# Minibinder changes at a proline loop and edge strand of a GFA family protein

A proline in a target loop lay at the centre of the modelled site, surrounded by side chains from the binder's β-sheet. The target was a GFA family protein from Pseudomonadota, and the binder an 89-residue minibinder. All structures and effects on binding came from computational predictions of the complex, not from measurement.

Target sequence: MSKYTGSCHCGGVRFAIETEAPLGPYFRCNCSLCSRKSAVMGAAPRAALRITAGEELISTYTWNTGEAQHYFCKRCGIYTHHVMRGETQTVGLNMACIDGFDVFSLGDVPVGNGRQEWSVVEGRAS

Starting binder sequence: GPKDAYKYIYPFVLSVLKKAFEKKFGEKLSDYDFDLTFEFLEYDEKTGDVYYKVTLLTKDGKYSMKAELAFNIKSGWWRLLIKKMEKLN

Folding the sequences together gives this model.
């Protein structure tokens, strides 16, 4: 079981992640919204994420058909996490918000093309 | 060690790549000779997470697949992100 904590920039929104799953692979996306967020992203099981402070500071942005719910701190503007419409198992993370994680120490981080299909598959060795 | 831990989940990773190949290209990967390589990127000793760059190349040079693999050697969880699938010629 790995434990992570994180926050927006101003510290108003705080969260914890407790999971046996890795948070990577890490990625960027070149779609219209993601190119402006400029975030290195990871993922966790949806149930592993818990908001520990500042839930009332969390605001939501949706674009186009509401395909994704992007959460950010309304005080400092920092995107913290997102969920895709219909996705109940996985939450997307702004890795720069994870305490002790240095996104700049990563080597090449792959860029996803928002128009090309990426596929993510996970499982557990028995 | 962490550098070759992917071997514990190799059949699962290969199965996923075979399915993605057929969906993308309309051909079966089993009809090709190919190289599948796992390049060690990082081991996080605290979490048990190991990361690899995964490359599949058909030996005739016609098709390429690139992915990244995260594997937690303590829990057995893995996640494969398939980044790119290309017909090269």
């Amino acid at each position: 079981m790995s434990k992570y904590t994180g926050s927006c920039h101003c510290g108003g929104v705080r969260f914890a992640i407790e999971t046996e799953a890795p948070l990577g692979p890490y990625f960027r996306c070149n779609c219209s919204l993601c190119s402006r967020k400029s975030a290195v992203m990871g993922a966790a099981p949806r149930a592993a994420l818990r908001i520990t402070a500042g839930e009332e500071l969390i605001s939501t942005y949706t674009w186009n058909t509401g395909e994704a719910q992007h959460y950010f701190c309304k005080r400092c503007g920092i995107y913290t996490h997102h969920v895709m419409r219909g996705e109940t198992q996985t939450v997307g993370l702004n890795m720069a918000c994870i305490d002790g994680f240095d996104v700049f120490s990563l080597g090449d981080v792959p860029v996803g093309n928002g128009r090309q299909e990426w596929s993510v598959v996970e499982g557990r060795a028995s | 060690g962490p550098k070759d831990a992917y071997k514990y989940i190799y059949p699962f990773v290969l199965s996923v790549l075979k399915k993605a190949f057929e969906k993308k290209f309309g051909e079966k990967l089993s009809d090709y000779d190919f190289d599948l390589t796992f390049e060690f990127l990082e081991y996080d000793e605290k979490t048990g997470d190991v990361y690899y760059k995964v490359t599949l190349l058909t030996k005739d040079g016609k098709y390429s697949m690139k992915a990244e693999l995260a594997f937690n050697i303590k829990s057995g969880w893995w996640r494969l992100l398939i980044k790119k699938m290309e017909k090269l010629n």

That proline was target Pro25. Nearby, the binder's fourth strand formed backbone hydrogen bonds along the target's Ser119 to Ala125 segment. Each variant was made from, and compared with, the best binder design so far.

## The sheet facing target Pro25

The first variant combined Phe71Asn, Arg79Lys and Leu81Pro. Phe71 had grazed target Ala125, and Leu81 had rested on target Pro25, Phe27 and Trp118. Arg79 had hydrogen-bonded to the target backbone at Pro22 and Gly24 and formed a salt bridge with Glu122. Computed binding fell sharply, and no reliable pose emerged. Proline may have distorted the strand, and lysine offers fewer hydrogen bonds than arginine, but neither effect was isolated.

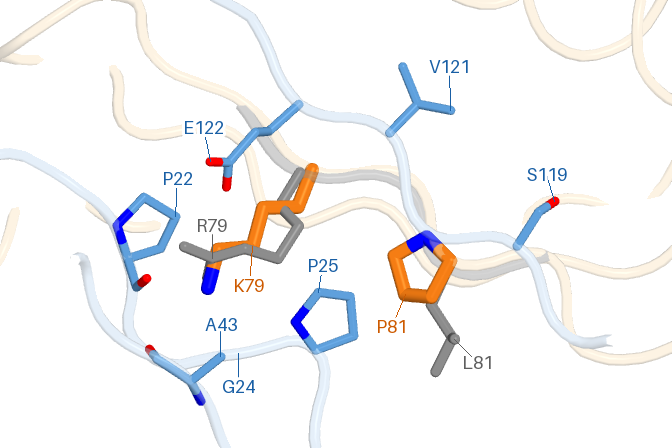
Arg79Lys and Leu81Pro are overlaid on the earlier pose near target Pro22, Gly24, Pro25 and Glu122, with old side chains gray, new ones orange and target residues blue. Dashes in these pictures mark polar contacts in a single prediction; the discussion ignores those that don't recur across predictions.

Glu68Met and Ser75Arg came next. Glu68 had lain against target Pro25 and Pro110, while Ser75, in a binder loop, had hydrogen-bonded to target Glu20 and Arg124. The modelled interface deteriorated. The binder's placement was uncertain, so contacts could not show which change was responsible.

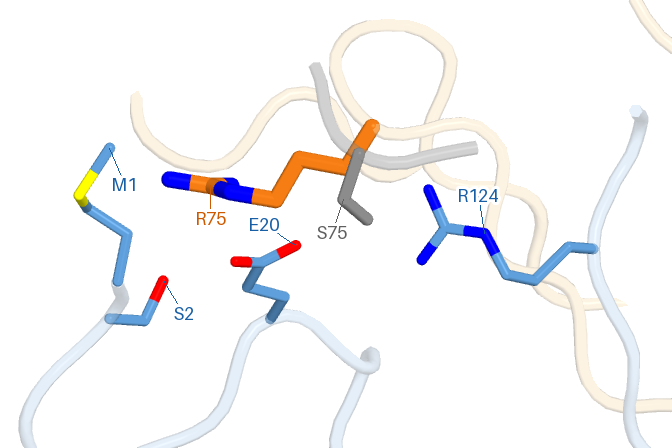
Ser75Arg is shown with target Met1, Ser2, Glu20 and Arg124.

Glu68Tyr alone replaced the same third-strand glutamate beside target Pro25 and Pro110. Computed binding went up, and the change was carried forward. Tyrosine touched both prolines, and binder Ala70 gained contact with target Gly24. An aromatic face may have suited the proline rings in this design.

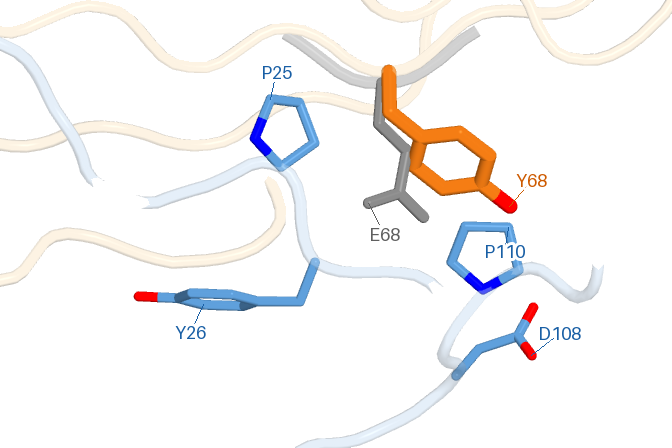
Glu68Tyr is shown with target Pro25, Tyr26, Asp108 and Pro110.

## The target's Pro22 loop and the paired strands

Asp49Trp, Ser75Gln and Ile82Leu were made together. Asp49 had touched target Pro22, Ser75 had bonded to target Glu20 and Arg124, and the Ile82 backbone had paired with target Ser119. The modelled interface deteriorated severely, leaving no dependable pose. Tryptophan may have crowded the target loop, although either accompanying change could have contributed.

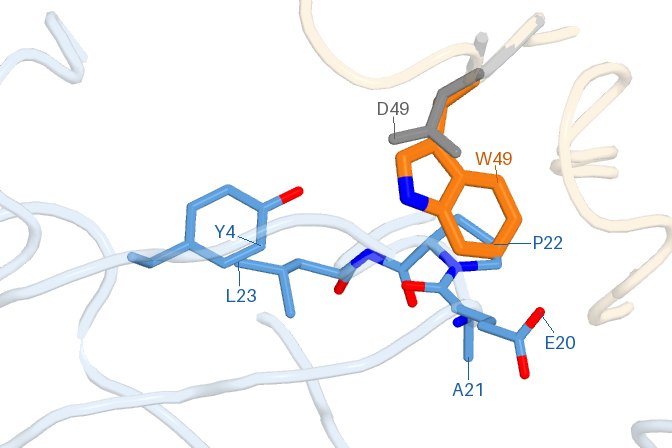
Asp49Trp is overlaid on the earlier pose near target Tyr4 and Glu20 to Leu23.

Another variant carried Tyr51Leu, Trp77Lys and Trp78His. Tyr51 had covered target Gly24 to Tyr26 and hydrogen-bonded to the latter. Trp77 had contacted target Glu20, Ala21, Gly123 and Arg124, and Trp78 had lain along target Val121 to Arg124. Computed binding dropped steeply, and the binder could not be placed reliably. Losing so much aromatic surface at once was a plausible cause.

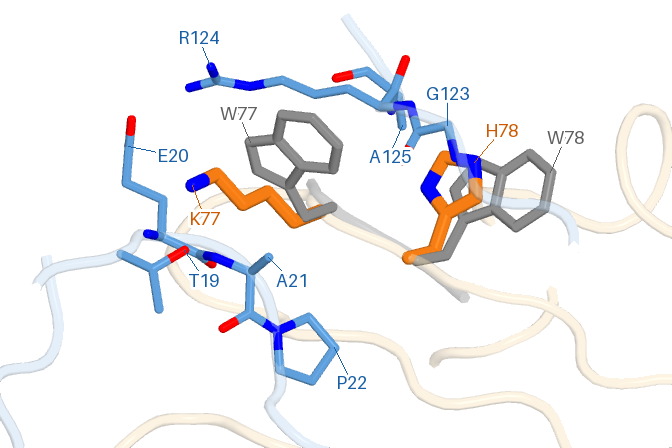
Trp77Lys and Trp78His are overlaid on the earlier pose near target Glu20, Ala21, Gly123 and Arg124.

Ile82His altered a fourth-strand residue whose steady contact had been a backbone hydrogen bond to target Ser119. A large fall in computed binding followed, with no trustworthy pose. Histidine can make the same backbone bond, so the contacts did not explain this. The β-branched isoleucine may have helped keep the strand in shape.

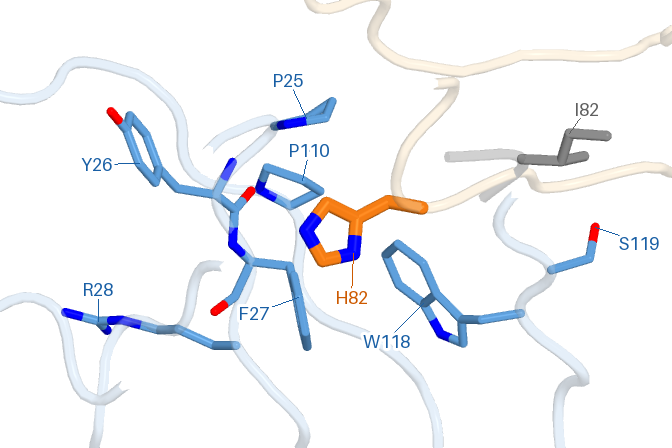
Ile82His is overlaid on the earlier pose near target Phe27, Trp118 and Ser119.

Ala70Glu changed a third-strand residue that had sat against target Pro22, Gly24 and Pro25. The modelled interface deteriorated greatly, and the pose became uncertain. This close, largely nonpolar contact probably left little room for a longer, charged side chain.

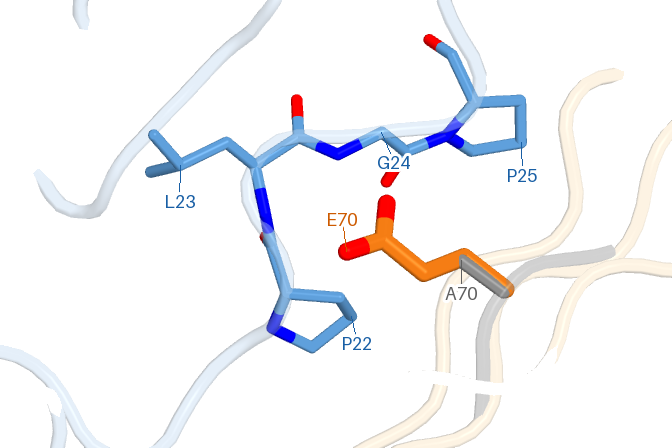
Ala70Glu is overlaid on the earlier pose beside target Pro22 to Pro25.

## Side chains of the binder's fourth strand

Trp78Tyr exchanged the ring lying along target Val121 to Arg124. The modelled interface improved, making this the best design so far. Tyrosine gave up target Val121 but kept contact with Glu122 to Arg124, including the backbone bond to Gly123. The smaller ring may have fitted more easily over the flat patch at that glycine.

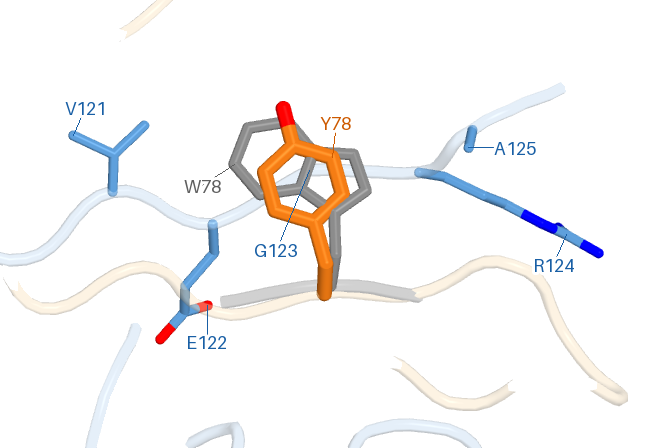
Trp78Tyr is shown along target Val121 to Ala125.

Arg79Trp replaced the arginine that had bonded to the target backbone at Pro22, Gly24 and Ala43 and paired with Glu122. Computed binding went down sharply, with no well-defined pose. Tryptophan lacks arginine's charge and its array of hydrogen-bond donors, so it probably could not link the target's loop and strand.

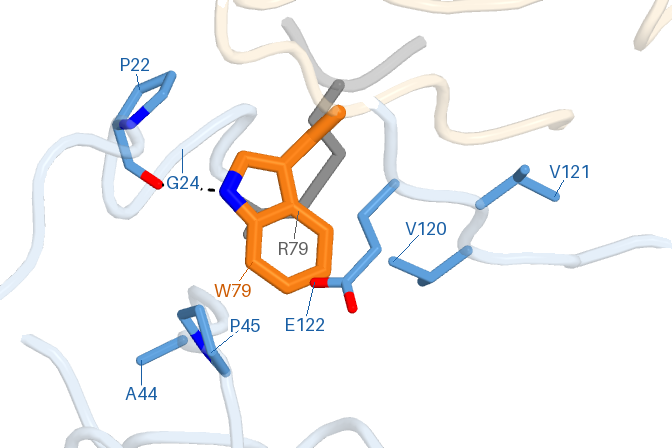
Arg79Trp is shown with target Pro22, Gly24, Val120 and Glu122.

Leu81Trp enlarged the side chain resting on target Pro25, Phe27 and Trp118. The modelled interface deteriorated. Tryptophan kept target Phe27 and Trp118 and reached Pro110 and Gly112, but lost Pro25. Fit within this hydrophobic patch seemed to matter more than reach.

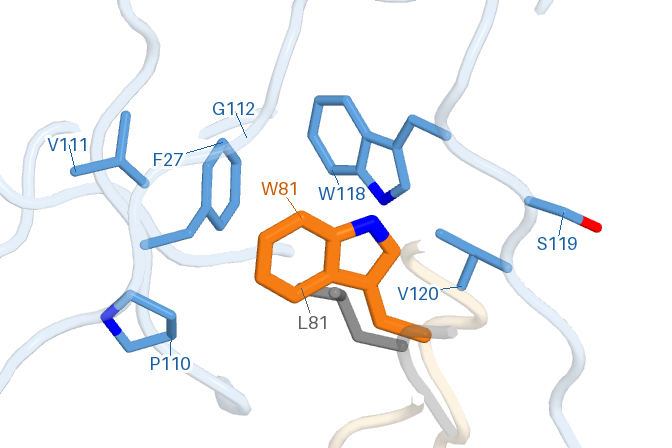
Leu81Trp is shown with target Phe27, Pro110, Gly112 and Trp118.

Tyr78Arg revisited the position over target Glu122 to Arg124. Computed binding declined, so tyrosine stayed. Arginine retained the backbone bond, but its packing shifted from target Glu122 toward Ala125, while binder Phe12 moved from target Ala125 to Val121. A flexible chain probably covered this flat stretch less well than the tyrosine ring.

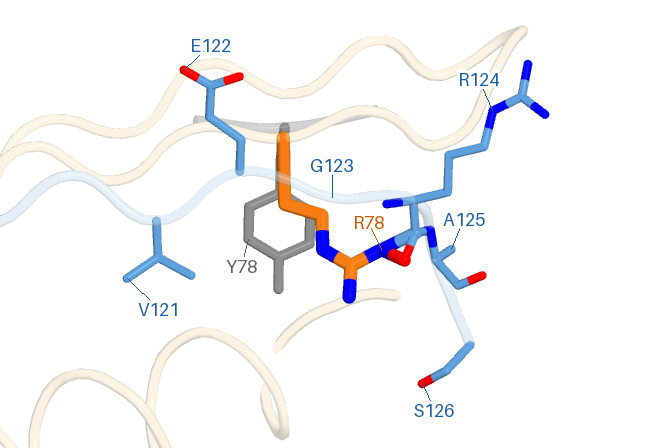
Tyr78Arg is shown along target Val121 to Ser126.

## The binder's helix and the interface rim

Phe12Asp and Lys83Tyr were introduced together. Phe12, in the helix, had touched target Ala125, and Lys83 had touched target Pro110. Computed binding rose, and both changes were kept. Asp12 hydrogen-bonded to the backbone and side chain of target Ser126, while Tyr83 contacted target Pro110 and Trp118. Binder Tyr51 also regained a bond to the target Gly24 backbone. The polar bonds, the aromatic packing or both may have helped.

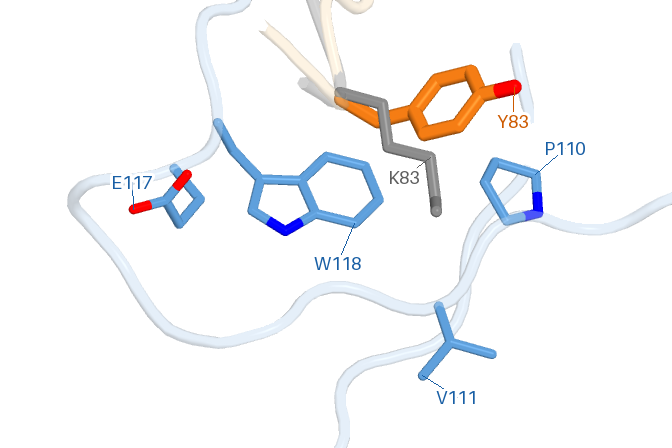
Lys83Tyr is shown with target Pro110, Val111, Glu117 and Trp118.

Glu42Arg reversed the charge of a first-strand residue that had made no lasting target contact. Computed binding was essentially unchanged, and the change was not kept. Arginine reached target Leu106, but binder Tyr51 lost its bond to target Gly24, possibly offsetting any gain.

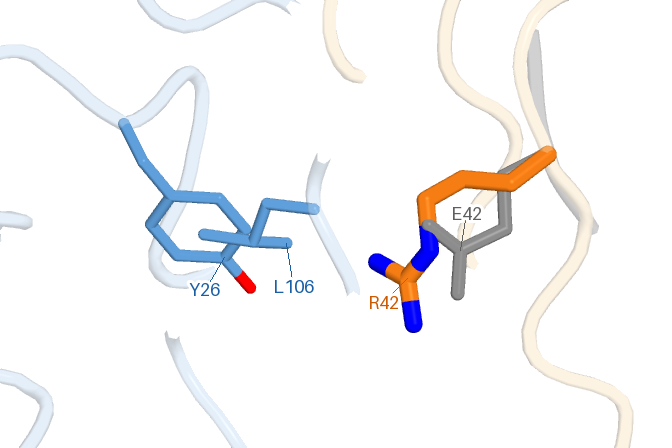
Glu42Arg is shown with target Tyr26 and Leu106.

Asp12Val, Asn72Arg and Leu80Arg formed the next variant. Asp12 had bonded to target Ser126, Asn72 had brushed target Glu20 and Pro22, and Leu80 had paired with the target Val121 backbone. The modelled interface deteriorated markedly. Arg72 bonded to target Ser2, Thr19 and Glu20, and Arg80 to target Ser119, but the Ser126 and Val121 bonds disappeared. Binder Tyr51, Lys53 and Leu81 also lost interactions with target Gly24, Asp108 and Pro25, respectively. The new bonds apparently could not compensate for a disturbed centre.

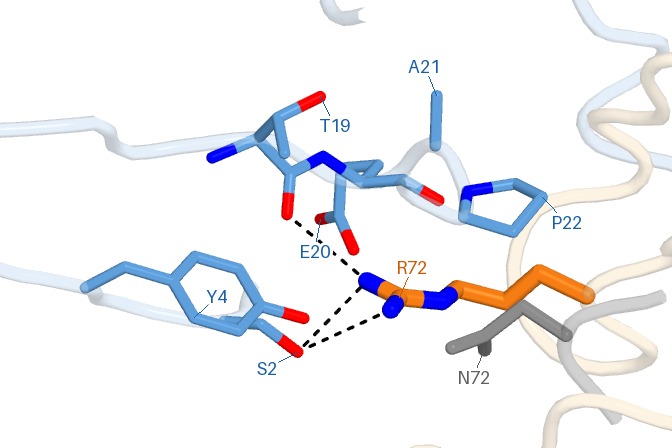
Asn72Arg is shown with target Ser2, Thr19, Glu20 and Pro22.

Ile9Val, Tyr68Glu and Met85Arg were then combined. Ile9 had touched target Ala125, Tyr68 had contacted target Pro25, Asp108 and Pro110, and Met85 had lacked a steady partner. Computed binding went up, and all three were carried forward. Val9 kept target Ala125, Glu68 kept both prolines, and Arg85 only skimmed target Gln116 to Ser119. Binder Leu81 gained target Pro110, while binder Lys53 lost its salt bridge to target Asp108. These contacts did not clearly explain the gain, and the return to glutamate may have been merely tolerated.

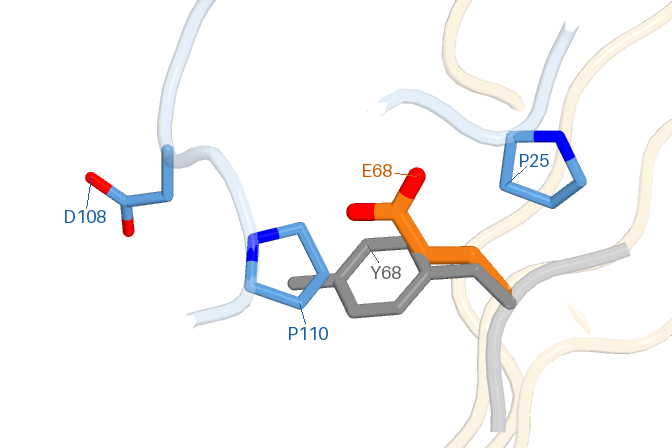
Tyr68Glu is shown with target Pro25, Asp108 and Pro110.

Glu45Pro altered a binder loop residue with no persistent target contact. The modelled interface deteriorated. Proline made no steady contact either, but binder Lys84 engaged target Glu117 and Trp118, while binder Leu81 lost target Phe27 and Pro110. A stiffer loop may have shifted the sheet indirectly.

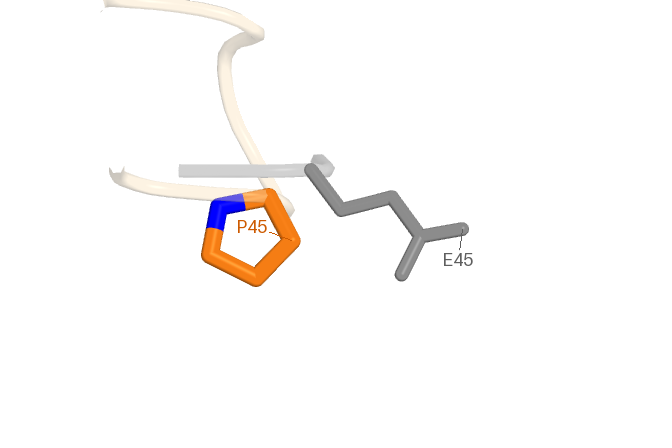
Glu45Pro is shown with no target residue near enough to be drawn.

## The whole interface

The best design overall carried Ile9Val, Phe12Asp, Trp78Tyr, Lys83Tyr and Met85Arg, with position 68 back at glutamate. Its computed binding was far above that of the start, and its interface was predicted with confidence.

Final binder sequence: GPKDAYKYVYPDVLSVLKKAFEKKFGEKLSDYDFDLTFEFLEYDEKTGDVYYKVTLLTKDGKYSMKAELAFNIKSGWYRLLIYKREKLN

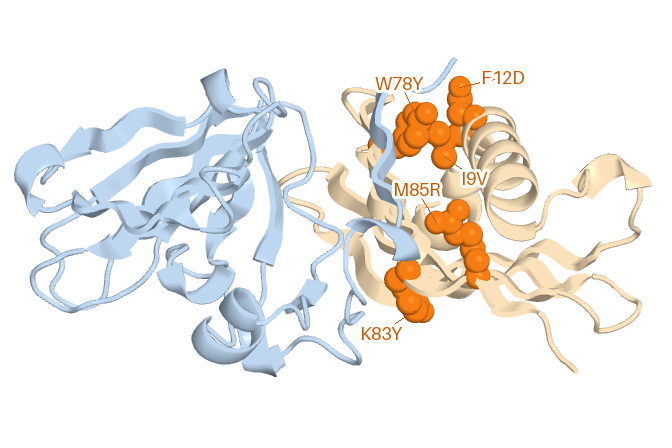
The final complex is shown with the target pale blue, the binder pale orange and side chains that differ from the start as orange spheres.

The predictions favored a binder whose positions 76, 78, 80 and 82 paired with the target backbone from Ala125 to Ser119. Single changes supported a small Ala70 against the target's proline loop, Tyr78 over target Gly123, Arg79 between that loop and target Glu122, a medium-sized hydrophobic Leu81 beside target Phe27 and Trp118, and a strand-forming Ile82.

Evidence from combined changes was less direct, but was consistent with aromatic residues at binder positions 51, 77 and 83, serine at 75 and aspartate at 12. Both tyrosine and glutamate at 68 appeared in improved designs. The predictions disfavored a long, charged side chain at 70 or 78, tryptophan at 79 or 81, histidine at 82, proline at 45, and new rim contacts gained at the expense of central packing or strand pairing.